Client: The target is a barnase inhibitor from Pseudomonadota, or possibly one domain of it: MRTVHVDGTKIKDWASFFDEFSSAFGFPDFFGRNMDAWIDCMTNLDEEFSSVYVQPGELVCVALDGAAEFKERCPDQFQAFVESAAFVNWRRLEIGEPAILVLSFNV

The starting minibinder is: SKREIKNLQDLLEVLVEMLREKGEDELADRLEALKEMMTPENLKAMSKEERAELMRELAEALKEAEEKGVIPEVAVFEGGRGFAFVIDKEDIEQ

Consultant: Every structure and outcome here is a model's prediction, and none has been tested by experiment.

Client: In the first round, does L43I/M55L/F85W improve recognition of the target?

Consultant: No, predicted recognition is about the same, so the start remains the working design. Binder L55 keeps methionine's helix packing on target W90 and L93 and adds E94. Binder I43 settles against target G96, and W85 keeps its strand's backbone hydrogen bond with target L103. However, binder R51 loses its hydrogen bond to target L93, so gains and losses may cancel.

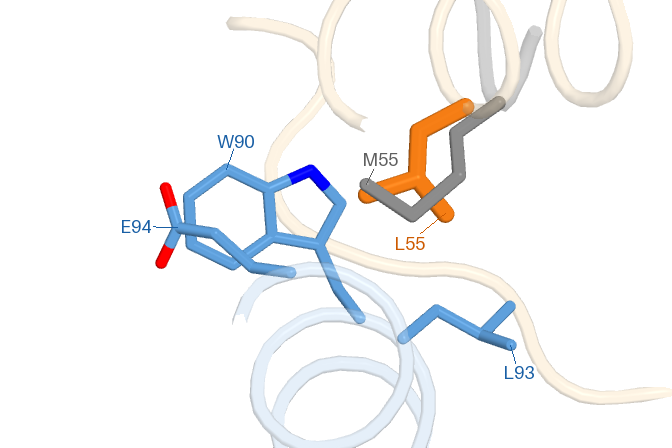
M55L beside target W90, L93 and E94, with the old side chain gray, the new one orange and target residues blue. Only one of the repeated predictions is pictured each time, with dashes for its possible hydrogen bonds; the text follows the consensus of the predictions, so the two can differ.

Client: Is I5A/K6F/L8Y likely to strengthen binding?

Consultant: No, it is predicted to weaken it, and no reliable bound structure emerges. Originally, binder I5 rests on target M1, K6 pairs backbones with target L59, and L8 only grazes the target. Lost packing or added aromatic bulk could disturb this end of the binder, but no single replacement can be blamed.

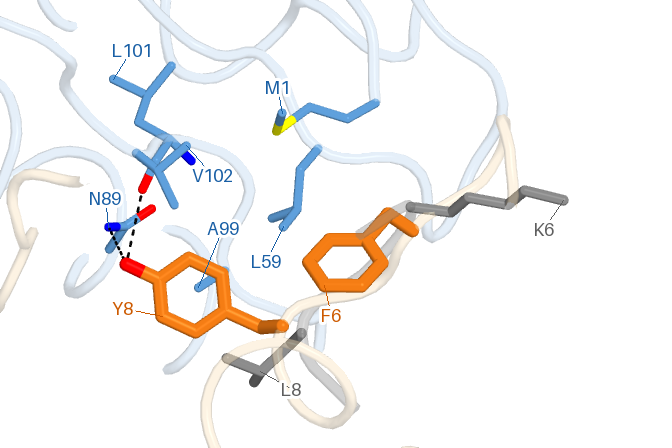
L8Y and K6F near target M1, L59 and A99.

Client: Tell me whether N7L/A75V/G82S gains or loses affinity.

Consultant: It loses a great deal of predicted affinity, and its placement becomes uncertain. Binder N7, in a loop, skims target G57 and L59, while the strand residues A75 and G82 skim target A86. Such light contacts do not explain the loss.

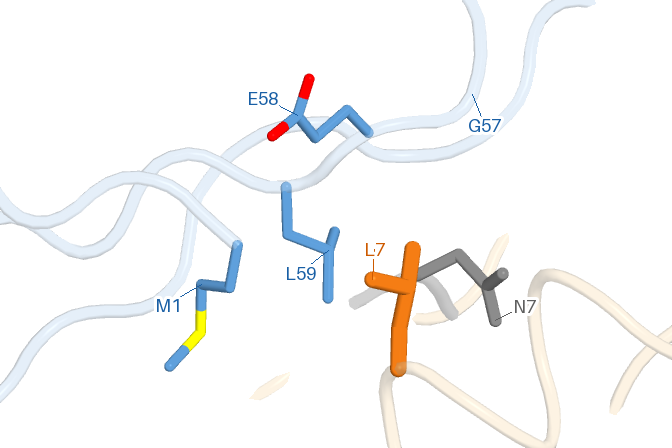
N7L near target G57, E58 and L59.

Client: Does L11W/G82F/I87T bring about stronger binding than the working design?

Consultant: No, modelled binding weakens. Binder F82 gains packing on target A86 and F87, and T87 adds backbone pairing with target F105. But W11, in the first helix, hardly reaches target L59, where leucine sits snugly, and binder A84 loses target L103. Those losses may outweigh the gains.

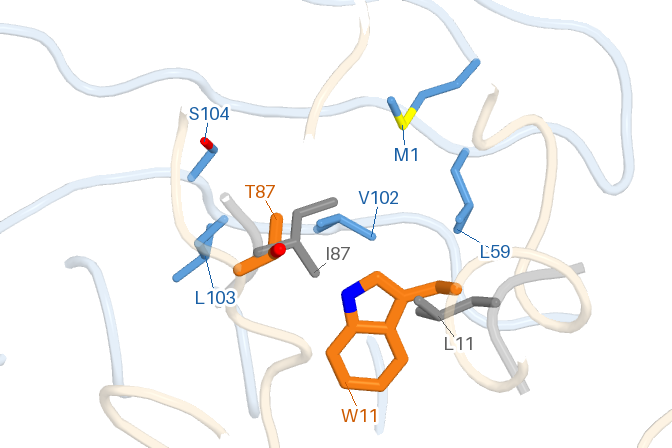
I87T and L11W with target L59, V102, L103 and S104.

Client: Would A84L strengthen the binder's grip?

Consultant: No, the predicted grip stays roughly where it is. This second-strand position already touches target A86 and L103, and leucine also reaches A85 and L101. Meanwhile, binder I5 and K48 lose packing on target M1 and E94. The larger side chain seems to fit without a net benefit.

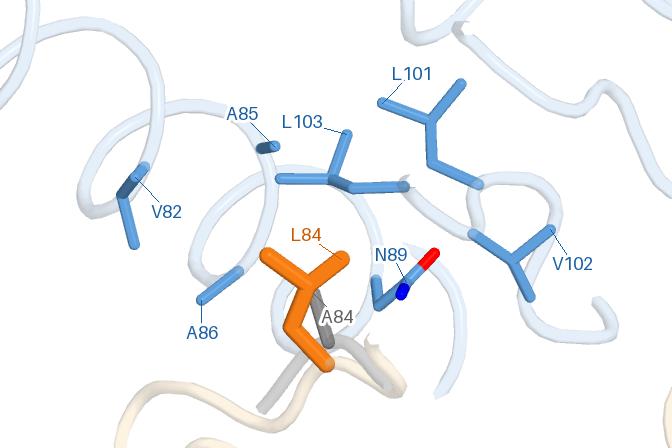
A84L among target A85, A86, L101 and L103.

Client: Is R51M predicted to improve on the working design?

Consultant: No, it is a step backward, with no dependable bound arrangement. From the binder's fourth helix, R51 hydrogen-bonds to the backbone of target L93 and E94, at the end of a target helix. Methionine is also long but cannot donate those bonds, which probably explains the loss.

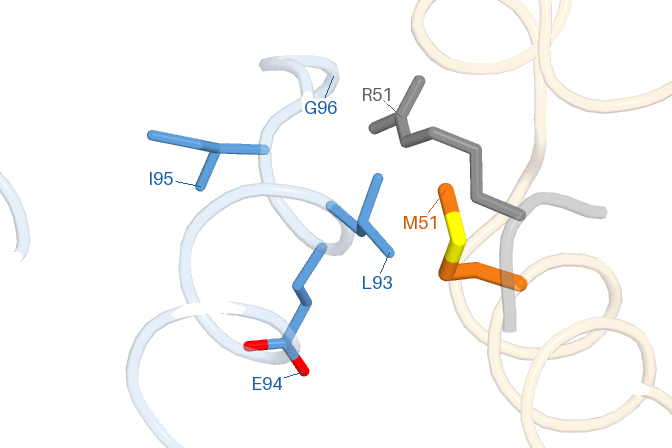
R51M beside target L93, E94 and G96.

Client: Does R51W improve recognition?

Consultant: No, predicted recognition worsens, again without a trustworthy placement. Tryptophan offers a broad surface and an NH group, but lacks arginine's charge and flexible reach toward the target's backbone oxygens. Both results suggest that hydrophobic packing cannot replace those hydrogen bonds.

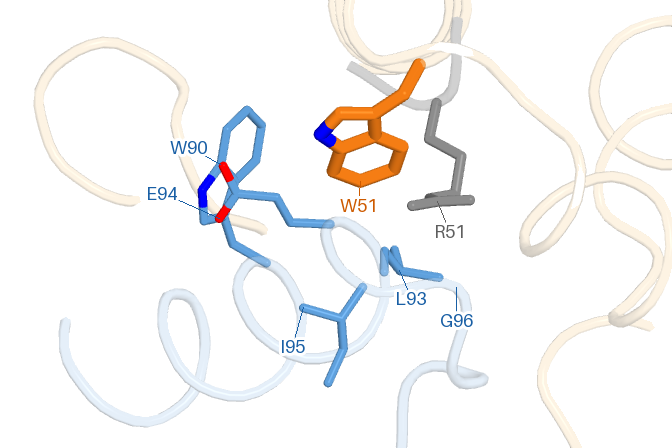
R51W near target W90, L93, E94 and G96.

Client: Is M55S likely to strengthen binding?

Consultant: Yes, the predicted gain is large, and this becomes the working design. Methionine lies against target W90 and L93, whereas serine only brushes L93. Binder A52 and F77 now pack on target W90, although binder K89 loses its salt bridge to target D65. Removing bulk plausibly lets the binder close around the tryptophan.

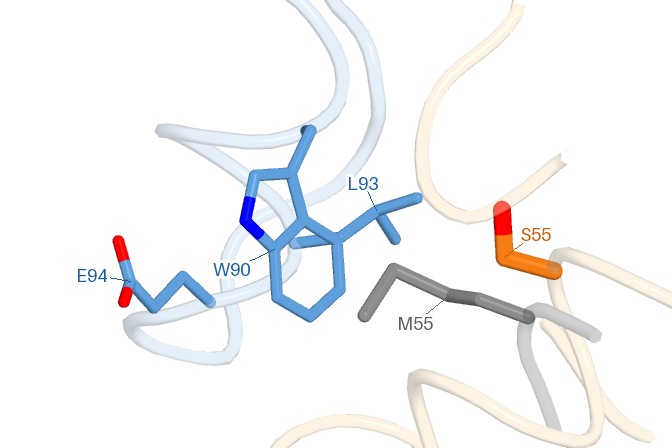
M55S beside target W90, L93 and E94.

Client: Does I87V gain or lose affinity?

Consultant: It loses predicted affinity. Valine keeps this strand position's packing on target V102 and its backbone bonds to L103 and S104. Nearby, however, binder K89 loses its contacts with target T3 and S104. The shorter side chain may subtly shift the strand's end.

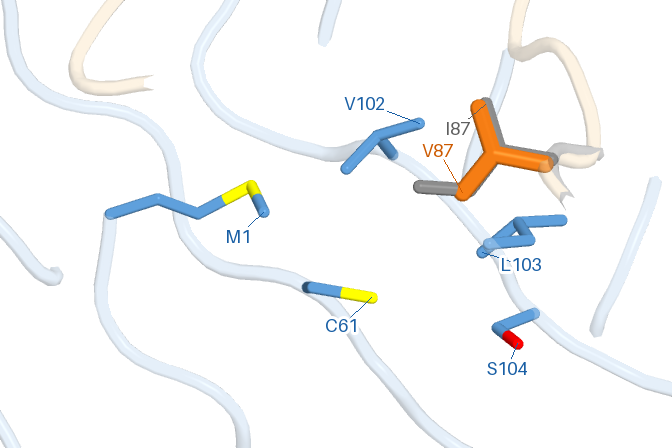
I87V beside target V102, L103 and S104.

Client: Does E32R/V86A/K89P bring about stronger binding?

Consultant: Yes, stronger binding is predicted, and all three replacements join the working design. Binder position 32 has no steady target contact either way. Binder A86 keeps target L103 and F105 but releases S104, while P89, in the following loop, trades target T3 and C61 for F105. Binder P72 now reaches target N106, and binder E73 meets target F78 and forms a salt bridge with K71. The strands may seat better, though this round cannot apportion credit.

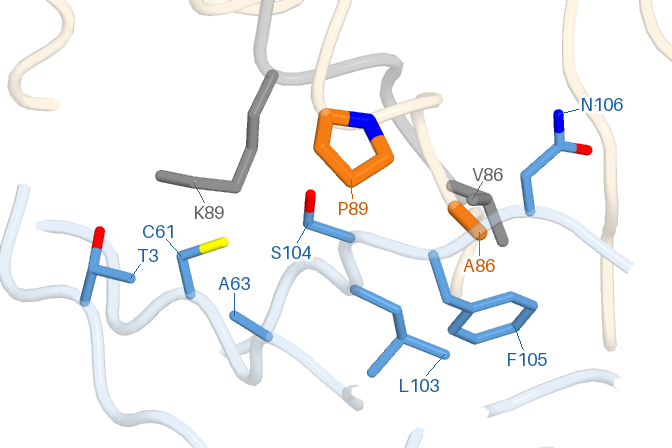
K89P and V86A with target T3, L103, S104 and F105.

Client: Would K44Y strengthen the grip?

Consultant: No, modelled binding stays about level, so lysine remains. In the working design, K44 on the binder's third helix only grazes target G96 and E97, and tyrosine only grazes G96. The position appears too peripheral to matter much.

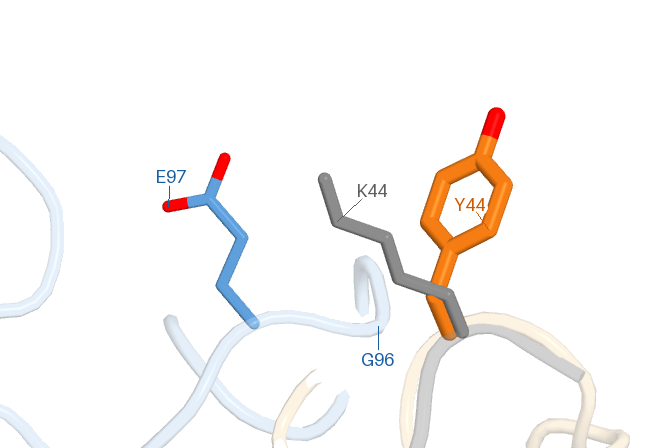
K44Y near target G96 and E97.

Client: Is F83L expected to be an improvement?

Consultant: No, it is predicted to be a big step backward. Leucine keeps the strand's backbone bond to target N89 and adds contacts with target A86 and L93. Yet binder P40 and L43 leave target P98, and binder K48 leaves target W90. The phenylalanine ring may hold the binder's helices in position.

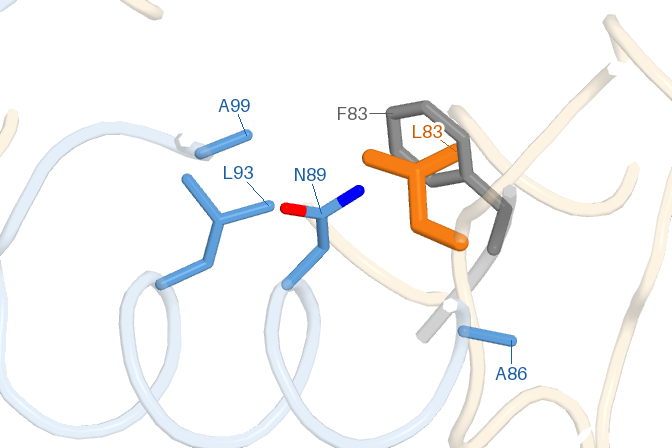
F83L among target A86, N89, L93 and A99.

Client: Does F85W on its own improve recognition?

Consultant: No, predicted recognition worsens sharply. Backbone pairing with target L103 survives, but phenylalanine's packing on target V102 disappears, and binder P89 loses target S104. The first round's combination tolerates tryptophan, so the larger ring may be a poor fit specifically in the present arrangement.

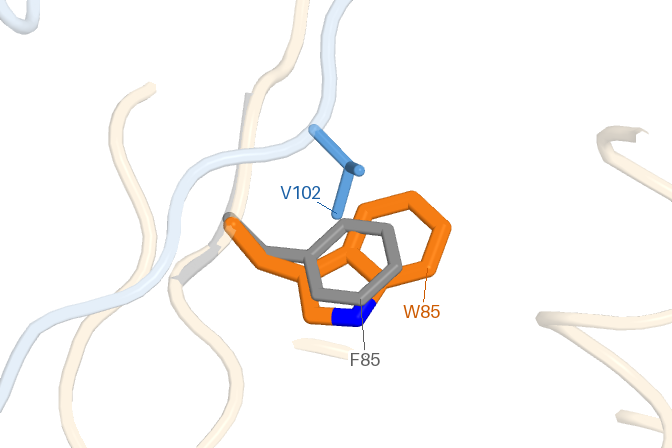
F85W beside target V102.

Client: Is A86V likely to strengthen binding?

Consultant: No, it is predicted to weaken it greatly. Restoring valine recovers contact with target S104, but binder P72 and E73 lose target N106, K71 and F78. This isolates alanine's value in the working design, where its small size probably lets the neighboring strand approach the target.

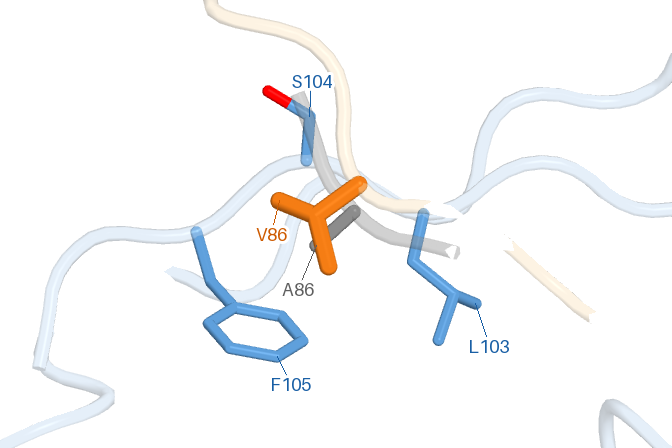
A86V against target L103, S104 and F105.

Client: Tell me whether D88F gains or loses affinity.

Consultant: It gains predicted affinity and becomes the working design. This binder loop position gives up a hydrogen bond to target N106 but still packs against it, while binder P72 and P89 lose contact with target N106 and S104. The contacts do not explain the gain, though a ring may be easier to bury than a charged aspartate.

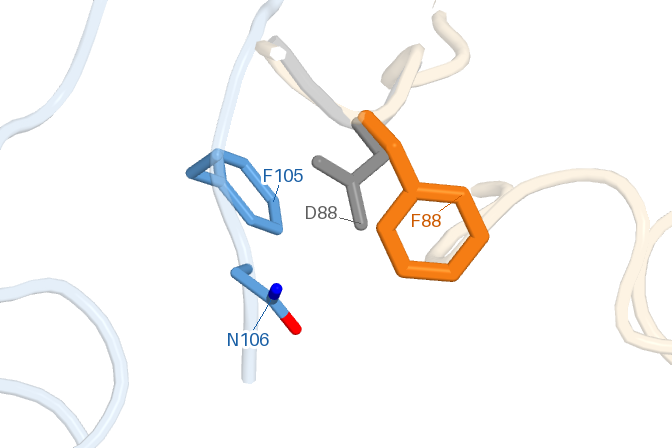
D88F beside target F105 and N106.

Client: Does K6L/A75K/F88Y bring about stronger binding?

Consultant: No, computed binding is much weaker. Binder L6 keeps its backbone pairing with target L59, and Y88 still rests on target N106. Binder K75 retains target V82 and adds a salt bridge to target E83, but binder A52 loses target W90. That loss may matter, though no replacement is isolated.

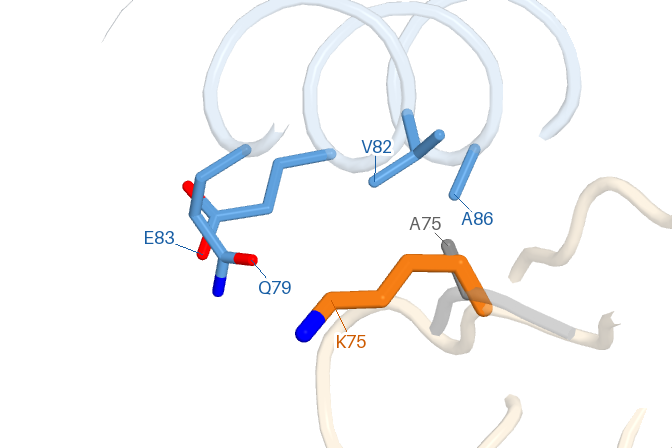
A75K near target Q79, V82, E83 and A86.

Client: Would S55G strengthen the grip?

Consultant: No, the predicted grip weakens markedly. Serine's light touch on target L93 vanishes, binder P40 and L43 lose target P98, and binder K48 loses target W90. Although shrinking methionine helps, glycine probably makes this helix too flexible.

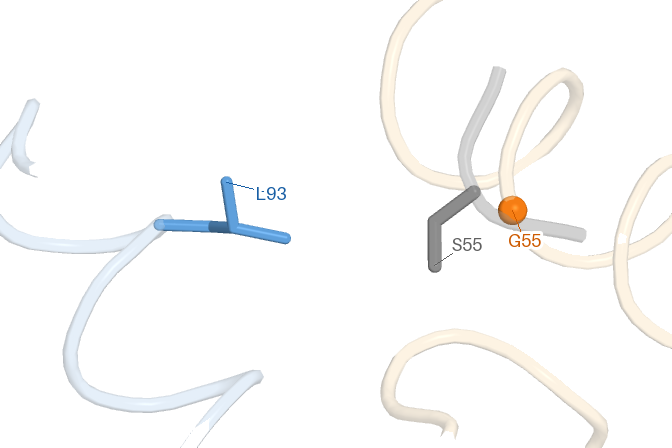
S55G near target L93.

Client: Which design is best overall?

Consultant: The one carrying E32R/M55S/V86A/D88F/K89P, which is predicted to bind far better than the start, with a confidently modelled interface: SKREIKNLQDLLEVLVEMLREKGEDELADRLRALKEMMTPENLKAMSKEERAELSRELAEALKEAEEKGVIPEVAVFEGGRGFAFAIFPEDIEQ

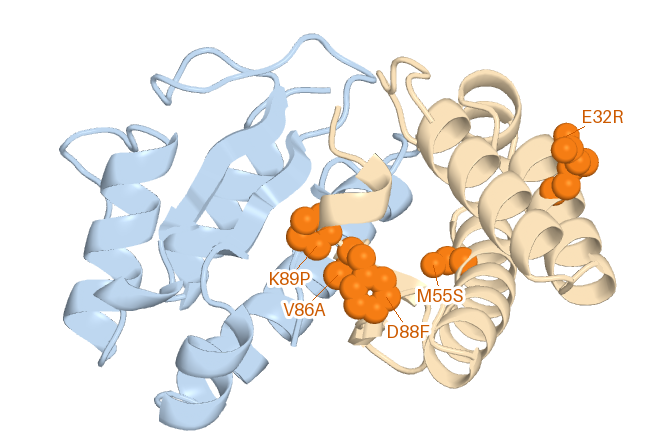
The final complex, with the target pale blue, the binder pale orange and side chains that differ from the start as orange spheres.

Client: What does this target want from a binder?

Consultant: The predictions favor a strand that pairs backbones with target L103 and F105. Along it, they prefer phenylalanine at binder positions 83 and 85, a small alanine at 86 and isoleucine at 87. In the next loop, F88 and P89 rest on target N106 and F105. At the other end, binder I5, K6 and L11 hold target M1 and L59.

On the target's helix, the predictions favor surrounding W90 with binder K48, A52, F77 and R81, with a small serine at 55 apparently leaving room. Binder position 51 does best with arginine, which bonds to the backbone of target L93 and E94, while binder P40 and L43 cover target P98.

In this setting, they argue against methionine or tryptophan at binder position 51, glycine at 55, leucine at 83, tryptophan at 85 and valine at 86 or 87. They also discourage judging a replacement by its new contacts alone, since local gains often come with losses elsewhere.